The starting design is a 92-residue helical minibinder modelled against a largely helical face of the PilT protein from Thermoplasmatales. Its third helix lies across the site, with the second and fourth helices adding flanking contacts.

Target sequence: MTEKVVYLDSSAIIKRYVYENGSEIIRAQYHEAYMGNVLLSFNIWNIGEVIGIFDKAHRQKRITKEQLNAVMSRFSDETRRLRKIGMVRIIPLSERIIEDSWDFVIKYHIYAADALQITSALEVRCNEFYTGDERLHTVTLSSGLKSVYLG

Starting binder sequence: MTYKEIFKKLEEIPDEEAQKVLEELKNPRSKSLFELERLLYAFLYFASEKGLIDDEEFKKFMKEADKYFKKNKGKNKEEQKKELIKFIEKFV

Here is the predicted structure of the unmutated complex.
């Protein structure tokens, strides 16, 4: 059975672990990954961004240290398990992916990290790109990818 | 709560996707090692999603499953599969 490939940007990954607008959509994608129907993907830089978002929430006192440790453990453990069973692909930042991203920075006037997500998603030929960032959503559509805006 | 008790309770829930996981687990000898590992994680995931186990129980069961798979790391795939089938057959 050919599974659907889904790219998750950092804002989409966060919605798995912190309940907010669009979390039900992301929860459904993780559900389908456990069913063997969906391959979730994100690049290795997305991991650092997710970690930074959780750390920032703690530095801003929106979560306690215990809550930070818990959410970090959930993210790490689930990613490791899904990767082990082939339902998460962590995309390395090859020289090609990095170099291809430079054109997206210039053409669409977006941050380098966002351009790297687009070129990573193109490399894996994802069926859908999930983001909570409206600007990235628009650029991703213009790049020829199917994009789902999470609000 | 034990795996056997979780399995029985999950069987009582009318959820088509959860029932598929349980049905697949009832026939573990026809599955690859990779499929069995996914099905065990899916079983625990659905147990948590349906409220049969709380977050702490979920973490405990998942860590135990992870350790079980690590413990068998030095074994060939056929040995790993045999042991996983034995484990699953005890609770289905």
């Amino acid at each position: 059975m050919t599974e659907k490939v889904v790219y998750l940007d950092s804002s989409a990954i966060i919605k798995r672990y912190v309940y907010e607008n669009g979390s039900e959509i992301i929860r459904a994608q993780y559900h389908e990954a456990y069913m063997g129907n969906v391959l979730l993907s994100f690049n290795i830089w997305n991991i650092g961004e997710v970690i930074g978002i959780f750390d920032k929430a703690h530095r801003q006192k929106r979560i306690t240290k215990e809550q930070l440790n818990a959410v970090m453990s959930r993210f790490s453990d689930e990613t490791r398990r899904l990767r082990k069973i082939g339902m998460v692909r962590i995309i390395p930042l090859s020289e090609r992916i990095i170099e291809d991203s430079w054109d997206f920075v210039i053409k669409y006037h977006i941050y380098a990290a966002d351009a790297l997500q687009i070129t990573s998603a193109l490399e894996v030929r994802c069926n859908e790109f999930y983001t909570g960032d409206e600007r990235l959503h628009t650029v991703t559509l213009s790049s020829g990818l199917k994009s789902v805006y999470l609000g | 709560m034990t795996y056997k008790e979780i399995f029985k309770k999950l069987e009582e829930i009318p959820d088509e996707e959860a029932q598929k996981v349980l049905e697949e687990l009832k026939n573990p000898r026809s599955k690859s090692l990779f499929e069995l590992e996914r099905l065990l994680y899916a079983f625990l995931y659905f147990a948590s999603e349906k409220g049969l186990i709380d977050d702490e129980e979920f973490k405990k069961f998942m860590k135990e499953a992870d350790k079980y798979f690590k413990k068998n790391k030095g074994k060939n795939k056929e040995e790993q599969k045999k042991e996983l089938i034995k484990f699953i057959e005890k609770f289905v």

On binder helix 3, Arg38, Tyr41, Ala42 and Tyr45 gather around target Tyr34, and Arg38 hydrogen-bonds to the backbone of target Tyr34 and Met35. Binder Phe34 rests against target Ile85 and Gly86, while binder Glu37 and Glu49 form salt bridges with target Lys84 and Arg27, respectively. Target Met35 is also contacted by binder Phe46 and by Glu17, Lys20 and Val21 of helix 2. From helix 4, Met62 meets target Arg81 and Phe69 meets target Lys84. All structures and effects described here come from computation, and none has been measured. Each mutant is compared with its parent, the highest-ranking design at that point.

The binder replacement Lys20→Tyr ranks lower than the parent. In the starting design, this helix 2 lysine lies against target Met35, presumably through the hydrocarbon part of its side chain. The tyrosine mutant cannot be placed reliably on the target, so its contacts offer no explanation, although a rigid ring may fit less easily than a flexible chain.

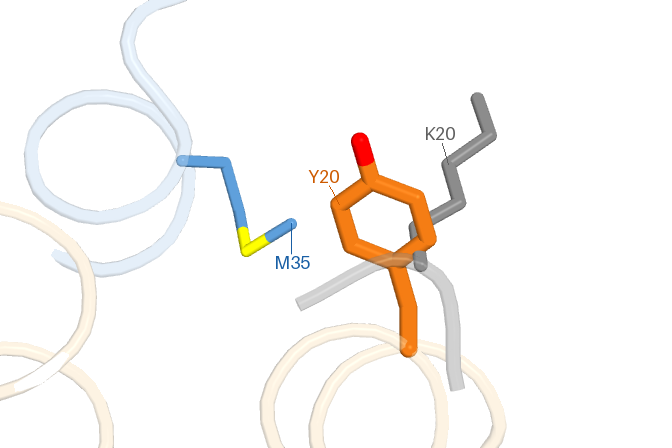
Lys20→Tyr beside target Met35, with the old side chain in gray, the new one in orange and the target in blue. These views use one predicted model apiece and draw its polar contacts as dashes; only those that persist from model to model count as bonds in the text.

Ala42→Arg, on helix 3, is predicted to destabilize the complex severely. The alanine methyl group sits directly against target Tyr34. No dependable binding geometry emerges for the mutant, but a reasonable inference is that this closely fitted spot has no room for a long, charged side chain.

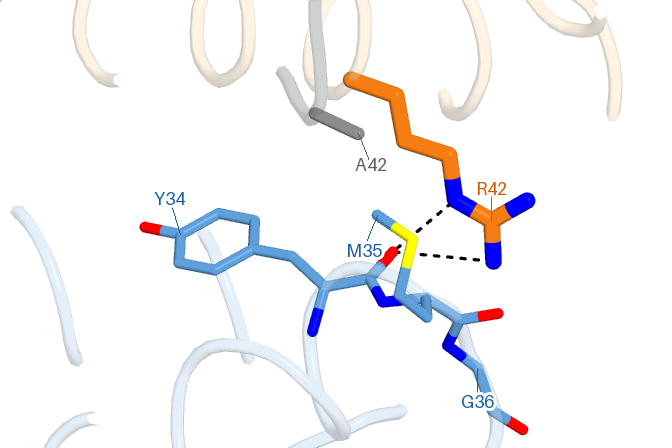
Ala42→Arg with target Tyr34, Met35 and Gly36.

The Lys20→Glu mutant scores far below the parent. It reverses the charge beside target Met35, and its position on the target is uncertain. Binder Glu17 already lies close to target Glu32, so another carboxylate one helical turn away could add to the local repulsion.

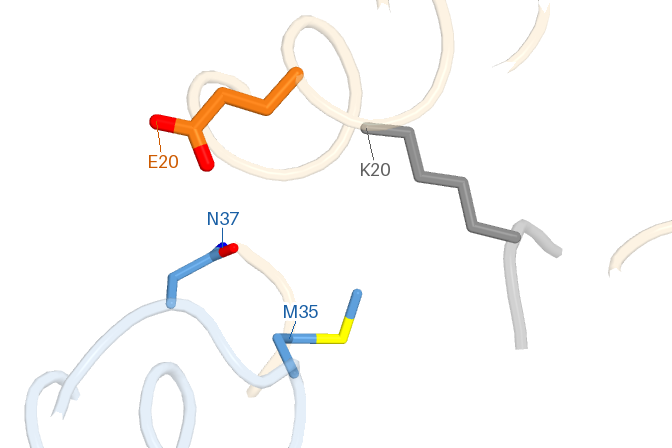
Lys20→Glu, superimposed on the parent's pose, with target Met35 and Asn37.

With Lys20→Ile, the design is expected to be a much weaker binder, and again the modelled arrangement is too uncertain to interpret. Isoleucine might seem a natural partner for target Met35, but hydrophobicity alone is apparently insufficient. Since aromatic, acidic and branched side chains all rank below lysine, its flexibility, its positive charge or both may matter. Lys20 is retained.

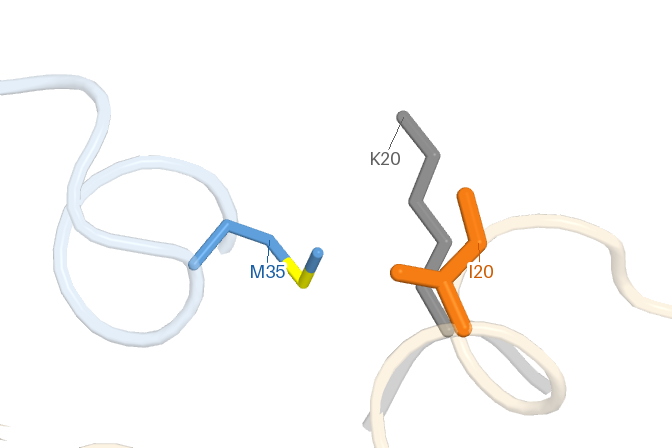
Lys20→Ile, overlaid on the parent's pose, next to target Met35.

On helix 4, Phe58→Tyr is predicted to be beneficial. The phenylalanine only grazes target Arg81, and the tyrosine makes similarly slight contact with target Tyr34, so the contacts do not account for the gain. A hydroxyl group may simply suit a partly exposed ring at the interface edge. This mutant becomes the parent.

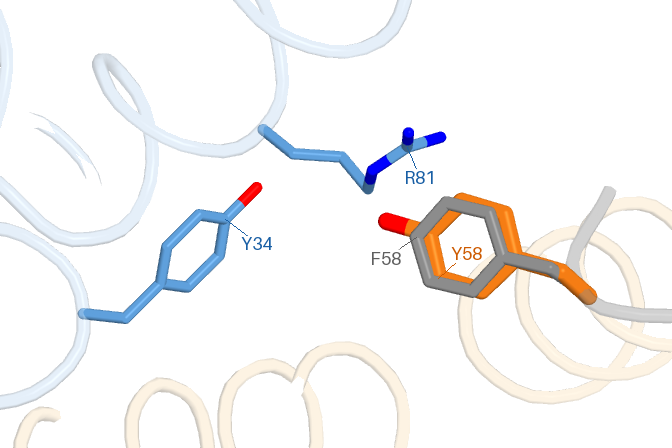
Phe58→Tyr with target Tyr34 and Arg81.

Ser48→Glu, on helix 3, scores above the parent. Serine has no persistent contact with the target, whereas the longer, negatively charged glutamate forms a salt bridge with target Arg74. Helix 4 engages the same arginine in the mutant, with binder Asp55 pairing with its charge and Tyr58 lying against it. The glutamate plausibly holds this flexible side chain where its neighbours can reach it, extending the interface. Glu48 is carried forward along with Tyr58.

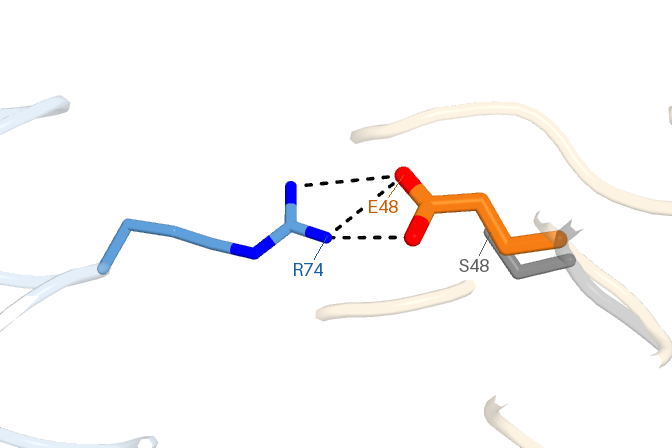
Ser48→Glu and target Arg74.

The Tyr45→Phe mutant ranks much lower than the parent. Both rings lie against target His31 and Tyr34 from helix 3, and they differ only by a hydroxyl group. Elsewhere, binder Glu17 loses the close contact it makes with target His31 in the parent. These changes only partly explain so large an effect; the hydroxyl may suit the polar surroundings of the histidine, though no specific hydrogen bond is assigned to it. Tyr45 stays.

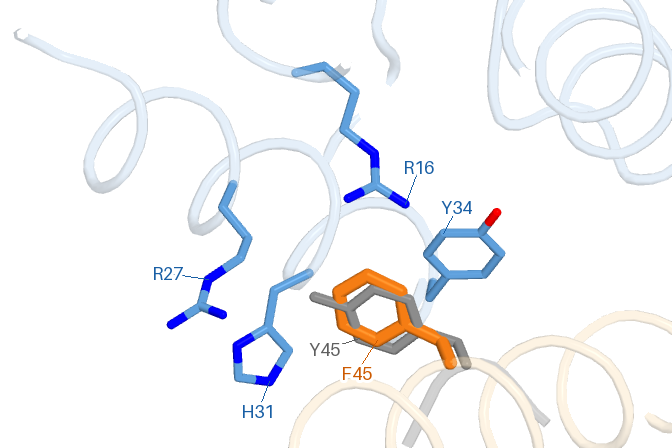
Tyr45→Phe among target Arg16, Arg27, His31 and Tyr34.

Phe69→Met, on helix 4, is predicted to stabilize the complex. In the current parent the phenylalanine is only in marginal contact with target Lys84, and the same is true of methionine, leaving the cause unclear. A flexible hydrophobic chain may be easier to accommodate here than a bulky ring. Met69 joins Glu48 and Tyr58 in the parent.

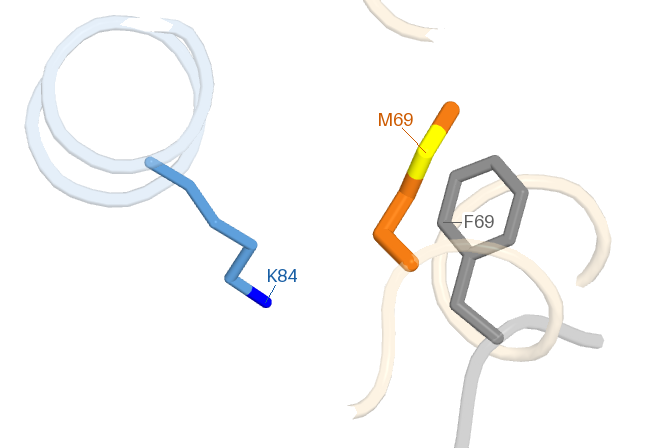
Phe69→Met beside target Lys84.

The Ala42→Gly mutant is expected to be a weaker binder. Without the methyl group, position 42 scarcely reaches target Tyr34. Binder Val21 and Phe46 also lose contact with target Met35, although binder Arg38 gains one with target Met87. Glycine probably leaves a small gap and may loosen helix 3. Taken with the larger penalty for arginine, this suggests that the position needs a small side chain, and alanine is kept.

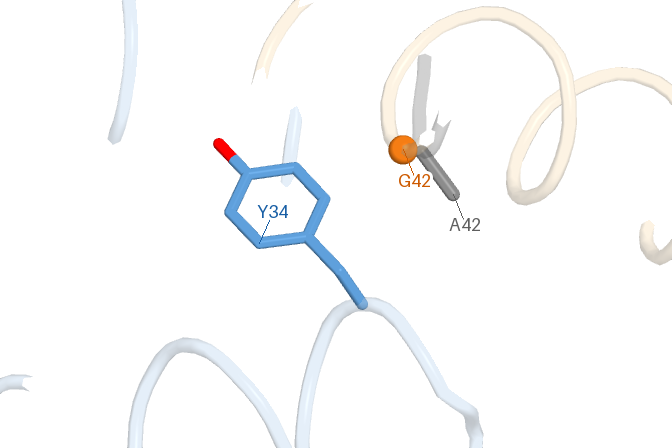
Ala42→Gly next to target Tyr34.

Glu48→Ile is predicted to be strongly deleterious. Isoleucine cannot form the salt bridge with target Arg74 and finds no other lasting partner on the target. The contacts of binder Asp55 and Tyr58 with that arginine disappear as well. The interactions that arrive with glutamate thus leave with it, supporting the view that Glu48 organizes this group. The parent is unchanged.

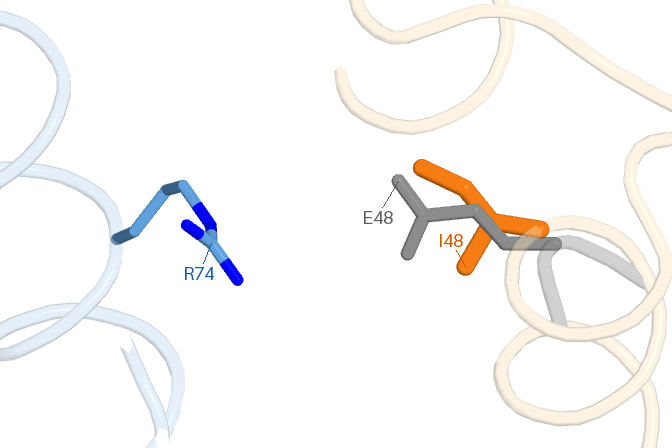
Glu48→Ile with target Arg74.

The helix 4 replacement Asp55→Pro scores far below the parent. Aspartate forms a salt bridge with target Arg74, while the proline mutant yields no trustworthy model of the complex. Proline removes the negative charge and constrains the backbone, and either change could be responsible. Asp55 is retained.

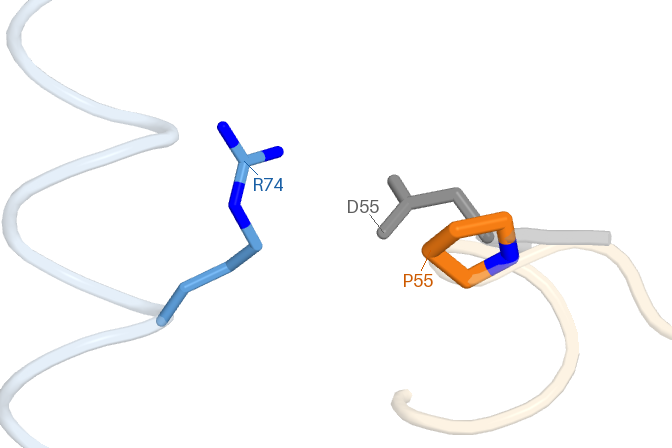
Asp55→Pro and target Arg74.

For Tyr41→Arg, the prediction is a greatly destabilized complex. From the middle of helix 3, the tyrosine contacts target Tyr34, Arg81 and Ile85, linking separate stretches of the target chain. The mutant's placement is unreliable, but arginine would remove a broad aromatic surface and bring positive charge near target Arg81, both likely to be unfavorable. The parent keeps Tyr41.

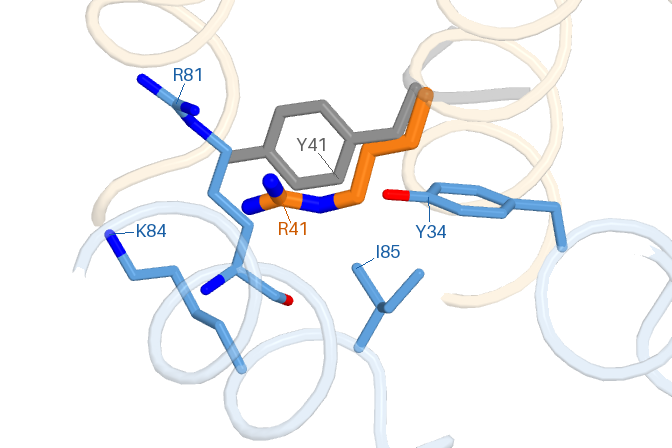
Tyr41→Arg, superimposed on the parent's pose, with target Tyr34, Arg81, Lys84 and Ile85.

Phe46→Arg, also on helix 3, ranks far lower than the parent. The phenylalanine covers target His31 and Met35, whereas arginine only brushes the histidine, and binder Glu17 also loses contact with the methionine. Binder Tyr45 gains contacts with target Arg16 and Tyr30 and a hydrogen bond to the backbone of target Arg27. These additions apparently cannot make up for the lost nonpolar cover over target Met35, and the replacement is not kept.

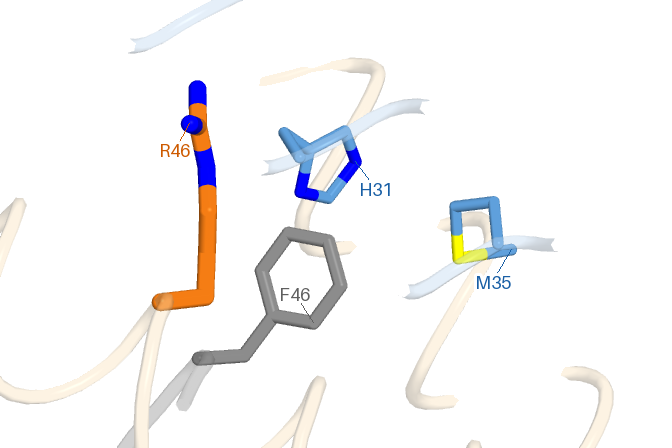
Phe46→Arg beside target His31 and Met35.

Glu48→Arg is expected to give a much weaker binder. In place of the salt bridge with target Arg74, a positive side chain now lies near both target Arg16 and Arg74. Binder Asp55 and Tyr58 disengage from Arg74, and binder Tyr41 loses its contact with target Tyr34. Repulsion is a likely contributor, but because serine and isoleucine also rank below glutamate, the missing carboxylate is the explanation common to all three. Glu48 remains.

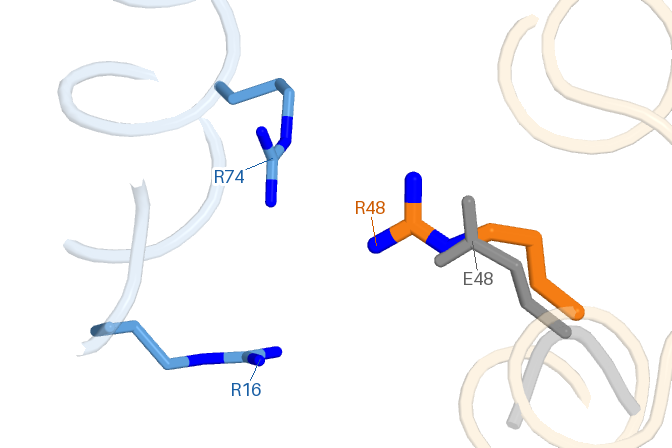
Glu48→Arg with target Arg16 and Arg74.

Met62→Asp, on helix 4, is predicted to be highly deleterious. Methionine lies against target Arg81, and aspartate keeps that contact while adding a salt bridge. Its neighbours, however, change partners. Binder Tyr58 leaves target Arg74 to contact and hydrogen-bond with Arg81, and the salt bridge of binder Asp66 moves from target Arg81 to Lys84. The new charge may therefore compete with an existing arrangement, and aspartate is also less favorable in a helix than methionine. Met62 is retained.

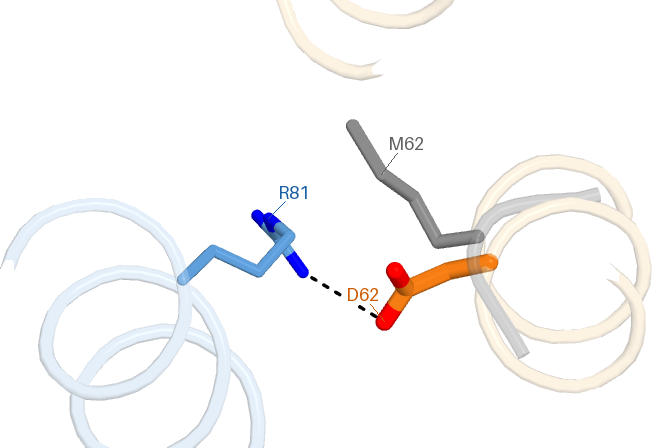
Met62→Asp next to target Arg81.

The highest-ranking design overall carries Ser48→Glu, Phe58→Tyr and Phe69→Met. It scores far above the starting design, and its interface is predicted with confidence.

Final binder sequence: MTYKEIFKKLEEIPDEEAQKVLEELKNPRSKSLFELERLLYAFLYFAEEKGLIDDEEYKKFMKEADKYMKKNKGKNKEEQKKELIKFIEKFV

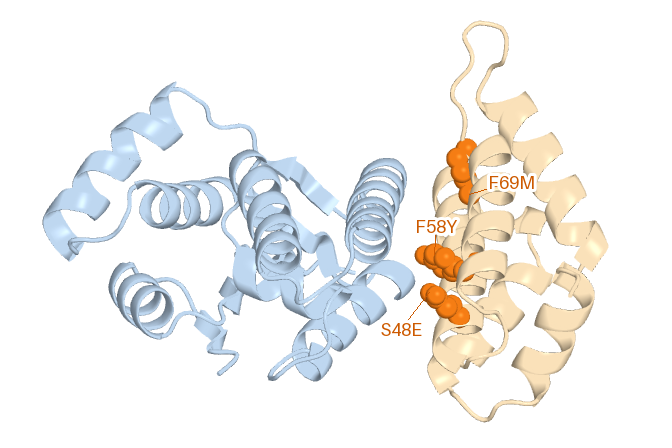
The whole final complex, with the target in pale blue, the binder in pale orange and the side chains of Glu48, Tyr58 and Met69 as orange spheres.

The predictions favor a binder that fits closely around target His31, Tyr34 and Met35, chiefly through helix 3. This calls for aromatic side chains at binder positions 41 and 46, tyrosine with its hydroxyl at 45, and the small methyl group of alanine at 42. The backbone hydrogen bonds made by binder Arg38 and the contacts of binder Glu17, Val21 and Phe34 appear in both the starting and final models, although these positions are not varied.

Around this core, the models favor acidic residues facing the target's arginines: binder Glu48 and Asp55 with Arg74, Glu49 with Arg27, and Asp66 with Arg81. Tyrosine at binder position 58 and methionine at 62 and 69 are preferred over the alternatives examined, as is lysine at 20, even though it is not among the final interface contacts. The changes to avoid are arginine at 41, 42, 46 or 48, glycine at 42, phenylalanine at 45, proline at 55 and loss of the carboxylate at 48. Aspartate at 62 is also disfavored, suggesting that an extra salt bridge is no assurance of a gain when the target arginine already has a partner.